# Designing a nanobody against a DUF465 domain-containing protein

The target is a DUF465 domain-containing protein from Thermodesulfobacteriota.

Target sequence: MEPRDEAIAKILVKESEEFRREMEAHQRYERILEELNRRPHLTPEEEMERKKIQKLKLAGKDRMARMILAYRKAHPEVGS

Starting nanobody, numbered sequentially along the chain: QVQLQESGGGLVQAGGSLRLSCAASGSISRSSNMGWYRQAPGKQREFVAISGLVTTDYAGSVKGRFTISRDNAKNTVYLQMNSLEPEDTAVYYCNVQDDGREYWGQGTQVTVSA

Modelled complex:
Amino acid sequence: MEPRDEAIAKILVKESEEFRREMEAHQRYERILEELNRRPHLTPEEEMERKKIQKLKLAGKDRMARMILAYRKAHPEVGS
Amino acid sequence: QVQLQESGGGLVQAGGSLRLSCAASGSISRSSNMGWYRQAPGKQREFVAISGLVTTDYAGSVKGRFTISRDNAKNTVYLQMNSLEPEDTAVYYCNVQDDGREYWGQGTQVTVSA
Repeated sequence: MEPRDEAIAKILVKESEEFRREMEAHQRYERILEELNRRPHLTPEEEMERKKIQKLKLAGKDRMARMILAYRKAHPEVGS
Repeated sequence: QVQLQESGGGLVQAGGSLRLSCAASGSISRSSNMGWYRQAPGKQREFVAISGLVTTDYAGSVKGRFTISRDNAKNTVYLQMNSLEPEDTAVYYCNVQDDGREYWGQGTQVTVSA
């Protein structure tokens, strides 16, 4: 993540409940994926859930990126 | 279309236990995420626990003390809360995430006295 996007993310953590929820969910998905990825074999249900969680994590990351971009457009002085 | 009803809250002494239940009316998939959040007075709502199809996750502050489980035949999620502390006092909310939709219950009060 670029330094200016990191600065905006820190602002959004303070100012946006929606962004905080996305960050919490992202961290949770990472923990779950780390646990699943440590297993030498996954059952079909575990593999299905790993794929679902990977998709949710990517979608949440995209939503956070859009929130950062919107903030940057509204506050061009931040992280220039 | 999906309504959530929490139950099992109440007053308990520190060190005690409670079991929360949340029943979902309507159709949800086995792969839905069902979980619990809580909000103490003057604080933001925080994550407590979540159950997916075959995975679970917990907030660090409750890990080892709380256990989430579900009965898919009844569309019900449970939270077994052991070793309760006064800091666990909050309104506990059921949350369901299914097929891109999110549902919340009305909450159940848990009060832990010293």

All structures and outcomes here are computed predictions, with no laboratory measurement behind them.

## N33Y/L53Y

The binder's N33, in CDR1, only grazes target E49, K52 and L56. Its L53, in CDR2, packs against target E45 and makes a backbone hydrogen bond to E49. With both changed to tyrosine, predicted affinity is weaker than that of the starting design, which remains the current lead.

Y33 hydrogen-bonds to target E49 and packs against K52 and L56, while Y53 keeps leucine's contacts. The salt bridge from binder R30 to target E45 disappears, which may contribute, but neither mutation can be blamed individually.

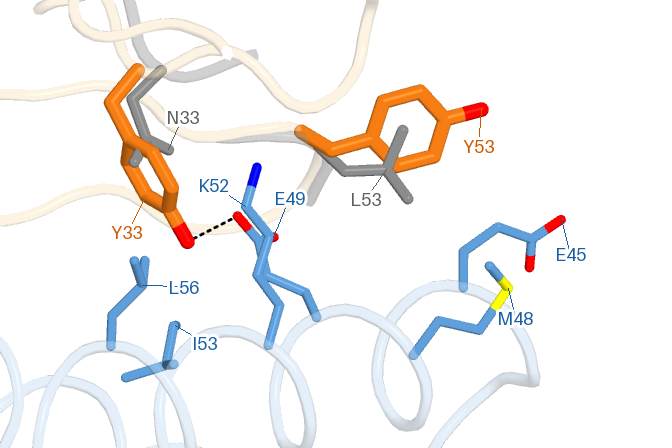
N33Y/L53Y near target E45, E49, K52 and L56, with old side chains in gray, new ones in orange and target residues in blue. Only one of the repeated predictions is pictured each time, with dashes for its possible hydrogen bonds; the text follows the consensus of the predictions, so the two can differ.

## S31T

Binder S31, in CDR1, hydrogen-bonds through its backbone to target K52. Introducing S31T leaves predicted affinity about the same, and the lead stands. Threonine keeps the bond, as expected for a contact made by the main chain.

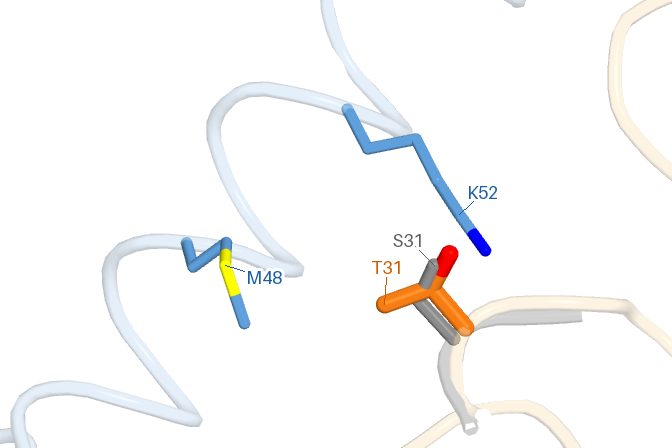
S31T beside target M48 and K52.

## G52N

Binder G52, in CDR2, has only slight contact with target E49. When asparagine is tried, modelled binding drops sharply, and the mutation is discarded. The variant has no reliable bound structure, so contacts cannot explain the loss. One possibility is that a polar amide is poorly suited to the nearby hydrophobic target residues I32 and I53.

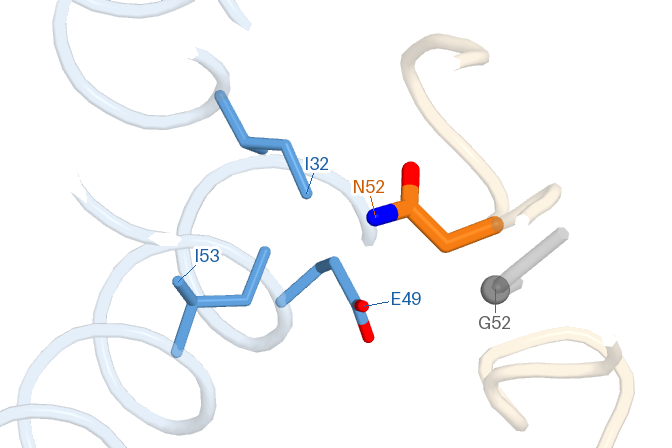
G52N with target I32, E49 and I53.

## Q97E

Binder Q97, in CDR3, lies at the margin of target R21 and Y29. Q97E improves predicted affinity, and this variant becomes the current lead.

Glutamate forms a salt bridge with target K52 and packs against L56, and binder Y37 gains a hydrogen bond to target R28. Glutamine and glutamate are nearly the same size, so the added charge probably accounts for the benefit in this background.

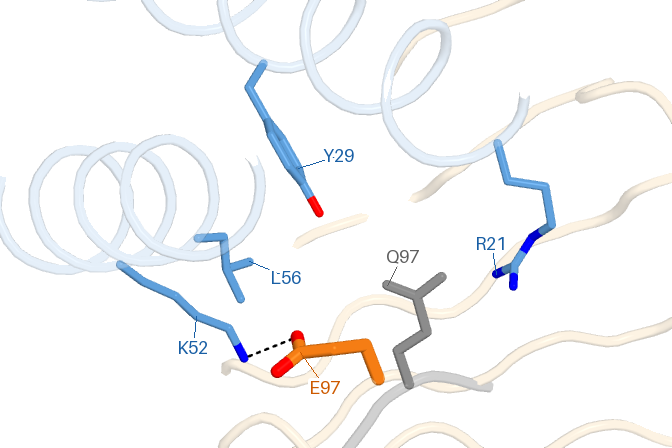
Q97E among target R21, Y29, K52 and L56.

## G52M

In the current lead, binder G52 still just brushes target E49. Introducing methionine raises predicted affinity, so G52M is carried forward alongside Q97E.

M52 packs against target Y29, I32, E49 and I53, although the new bond from binder Y37 is lost. A flexible, nonpolar side chain can plausibly fill space that glycine leaves empty. The contrast with asparagine suggests that the character of the side chain matters as well as its size.

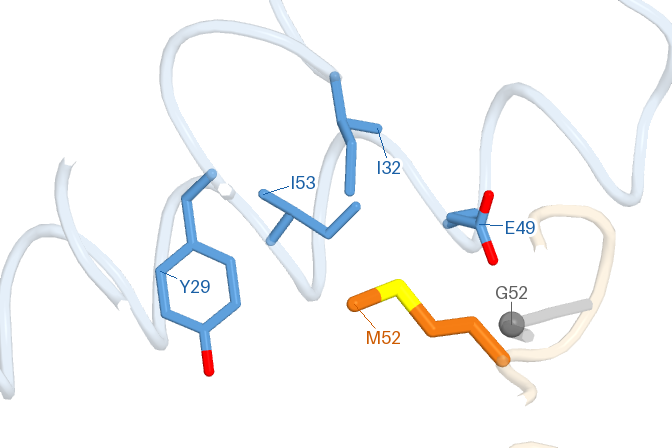
G52M among target Y29, I32, E49 and I53.

## V54A

Binder V54, in CDR2, packs against target E45, E46 and E49, with a backbone hydrogen bond to E49. With alanine here, modelled binding falls steeply, and the lead keeps valine.

A54 retains the backbone bond and adds another to target R39, but packs only against E46. Neighboring binder residues M52 and L53 also lose some packing. Valine's branches likely seat the loop against the carbon portions of the glutamates, showing how even charged residues can offer a packing surface.

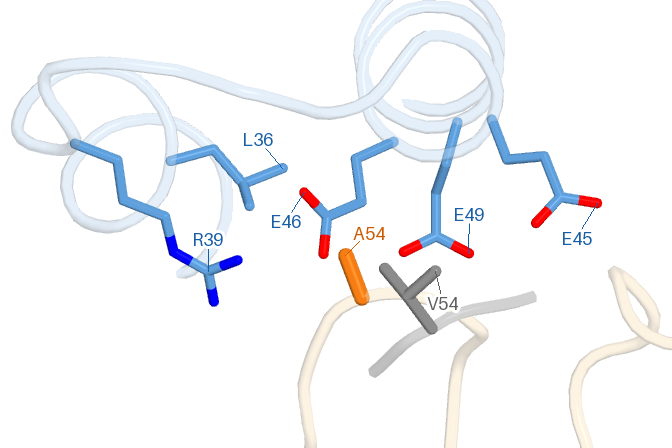
V54A near target R39, E45, E46 and E49.

## E97Q

Binder E97 forms a salt bridge with target K52 and rests against L56. Reverting it to glutamine leaves predicted affinity essentially as is, and the lead retains E97.

Q97 gives up both contacts, while binder S31 gains a hydrogen bond to target K52 and binder D57 a salt bridge to target R28. With M52 present, the rest of the interface apparently compensates. A mutation's value can depend on its background.

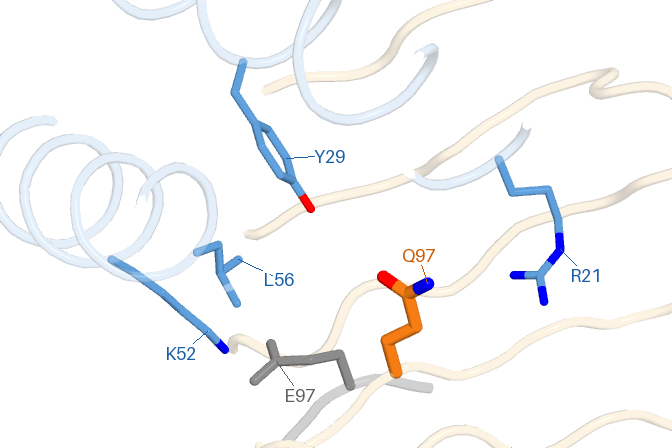
E97Q with target R21, Y29, K52 and L56.

## N33F/T55H

Binder N33 makes marginal contact with target K52 and L56. Binder T55, in CDR2, packs against target I32 and hydrogen-bonds to E49 through both side chain and backbone. Introducing N33F/T55H raises predicted affinity, and the variant becomes the current lead.

F33 packs against target Y29, K52, I53 and L56. H55 preserves threonine's contacts and adds packing against target L36 and a hydrogen bond to E35. Phenylalanine seems suited to a largely nonpolar patch, and histidine to one that mixes nonpolar and acidic groups. Because they arrive together, their separate contributions are unknown.

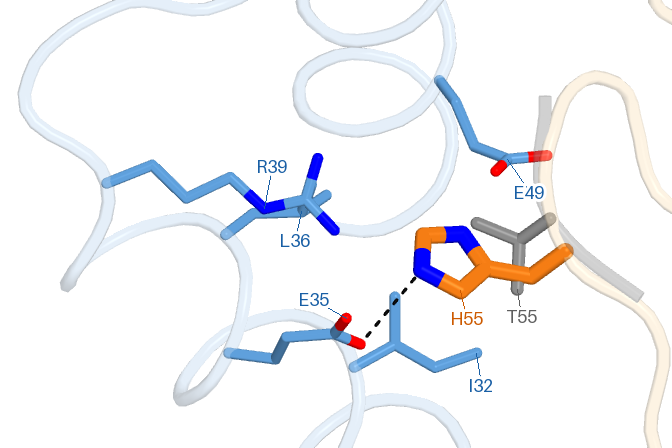
The T55H mutation near target I32, E35, L36 and E49.

## S31H/L53T

Binder S31 has its backbone bond to target K52, while binder L53 packs against target E45, M48 and E49 and bonds to E49 through its backbone. When S31H/L53T is tried, modelled binding holds steady, so the lead is unchanged.

Both backbone bonds survive. T53 loses leucine's packing, but H31 picks up target M48. Either the changes offset each other or neither matters much.

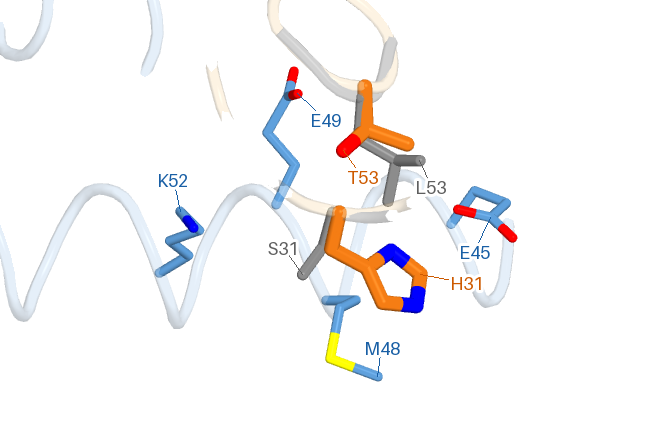
S31H/L53T beside target E45, M48, E49 and K52.

## M52G

In the current lead, binder M52 packs against target R28 and I32. Returning it to glycine greatly weakens predicted affinity, so methionine stays.

G52 hardly reaches target E49, and packing is also lost between binder F33 and target Y29, and between binder L53 and target E49. Unlike the reversion at 97, this one finds little compensation, suggesting that methionine supports the surrounding interface.

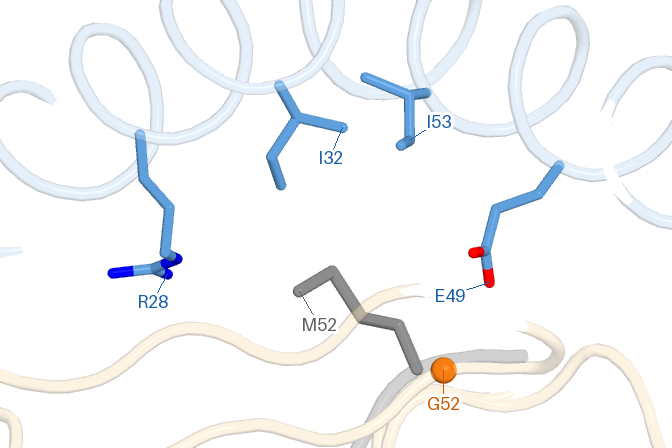
M52G with target R28, I32, E49 and I53.

## S31D/H55Y

Binder S31 contacts target K52 through its backbone. Binder H55 packs against target I32 and L36 and hydrogen-bonds to E35 and E49. Introducing S31D/H55Y keeps predicted affinity level, and the lead stands.

D31 keeps the backbone bond without forming a salt bridge. Y55 loses the side-chain bond to target E49 but retains the other contacts and adds packing against E35. Either polar ring appears able to serve here.

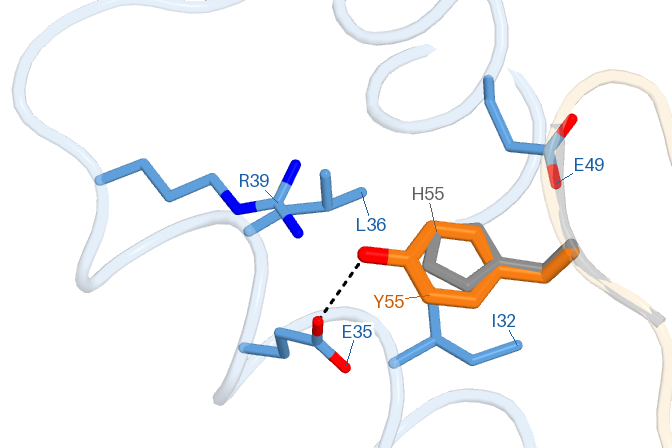
H55Y near target I32, E35, L36 and E49.

## S31F

This variant replaces binder S31, whose backbone bonds to target K52, with phenylalanine. Modelled binding stays about the same, and serine is retained. F31 packs against target M48 but loses the K52 bond, while binder L53 loses its packing against target E45. Gains and losses may roughly cancel.

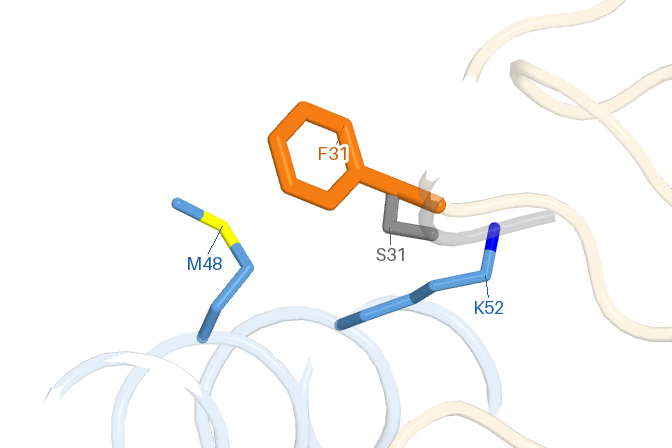
S31F beside target M48 and K52.

## F33M

Binder F33 lies against target Y29, K52, I53 and L56. F33M leaves predicted affinity much as it is, and the lead keeps phenylalanine. Methionine maintains all these contacts except I53, suggesting that nonpolar bulk is enough and a ring is optional.

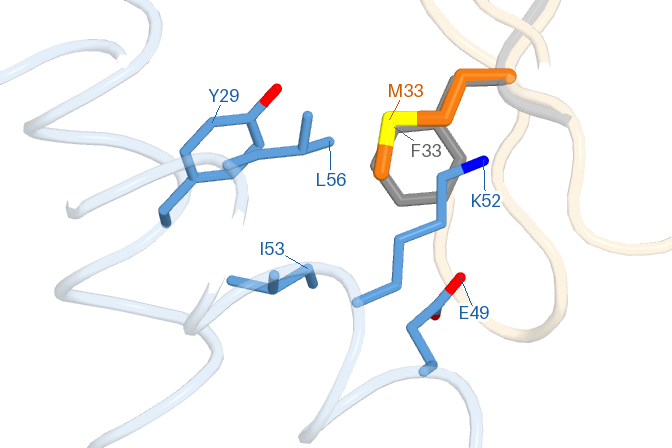
F33M among target Y29, K52, I53 and L56.

## F33Y

Tyrosine adds a hydroxyl to binder F33, the ring that contacts target Y29, K52, I53 and L56. Introducing it preserves predicted affinity without displacing the lead.

Y33 gains a hydrogen bond to target E49 and loses packing against Y29, apparently an even trade. This tolerance casts suspicion on L53Y in the first variant, although the background differs.

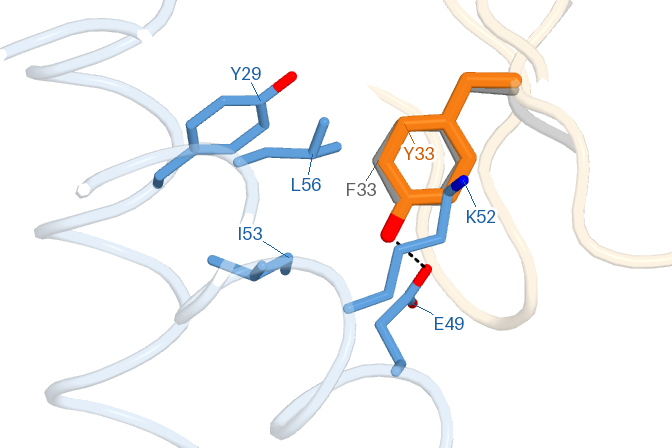
F33Y among target Y29, E49, K52, I53 and L56.

## S31D/F33Y

These mutations alter binder S31, with its backbone bond to target K52, and binder F33, which packs against that lysine and its nonpolar neighbors. With the pair in place, modelled binding holds steady, and neither is adopted.

D31 keeps the backbone bond, and Y33 again exchanges target Y29 packing for a hydrogen bond to E49. Aspartate still forms no salt bridge with K52, so a nearby opposite charge does not guarantee one.

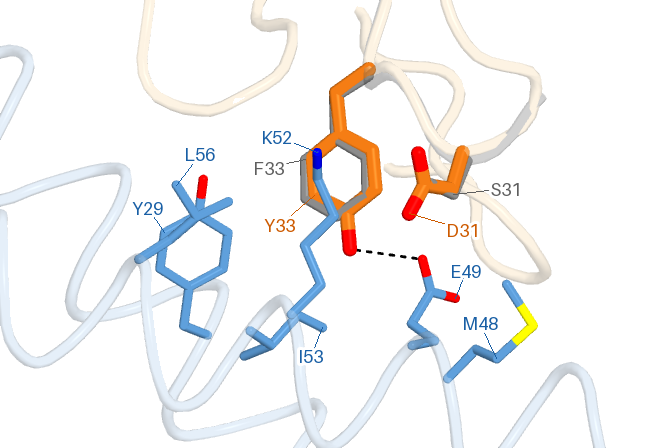
S31D/F33Y near target Y29, M48, E49, K52 and L56.

## L53Y/V54R

Binder L53 packs against target E45, M48 and E49, and binder V54 against target E45, E46 and E49. Both make backbone bonds to E49. L53Y/V54R weakens predicted affinity, and the lead is kept.

Y53 reproduces leucine's contacts. R54 keeps its backbone bond but loses packing against target E49 and forms no salt bridge with the surrounding glutamates. Losing valine's compact fit may be responsible, but L53Y also appears in the first variant, so either mutation could contribute.

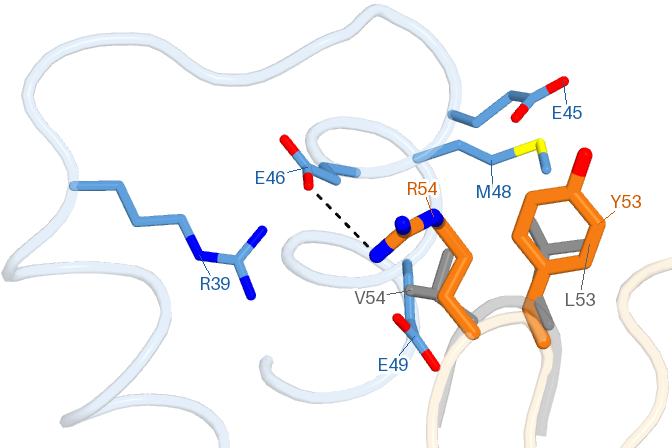
L53Y/V54R beside target E45, E46, M48 and E49.

## What the predictions favor

The best design is the lead established by N33F/T55H. It carries N33F/G52M/T55H/Q97E, has a confidently modelled interface, and is predicted to bind far better than the starting nanobody.

Final sequence: QVQLQESGGGLVQAGGSLRLSCAASGSISRSSFMGWYRQAPGKQREFVAISMLVHTDYAGSVKGRFTISRDNAKNTVYLQMNSLEPEDTAVYYCNVEDDGREYWGQGTQVTVSA

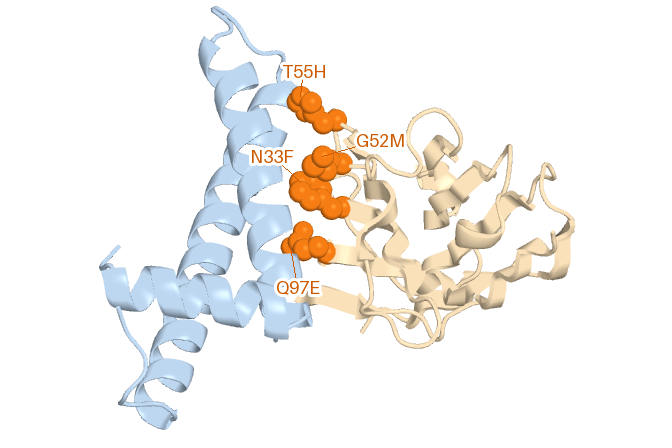
The final complex, with the target in pale blue, the binder in pale orange and side chains that differ from the start as orange spheres.

The predictions put the greatest weight on CDR2. They favor flexible, nonpolar methionine at binder position 52, against target R28 and I32, and compact, branched valine at 54, against the target's glutamates. The backbone of binder residues 53 to 55 hydrogen-bonds to target E49. Histidine at 55 spans target I32, E35 and L36, and tyrosine appears comparable.

At binder position 33, phenylalanine, methionine and tyrosine all suit the patch around target K52 and L56. Glutamate at 97 pairs with target K52 but appears dispensable once M52 is present, and position 31 accepts varied side chains. Among contacts not tested by mutation, binder R30, R45, D57 and E102 form salt bridges with target E45, E17, R28/R31 and R21, respectively.

The predictions disfavor glycine or asparagine at binder position 52, alanine at 54, and the pairs N33Y/L53Y and L53Y/V54R. For this highly charged target, they favor close nonpolar packing by CDR2 more consistently than added charge.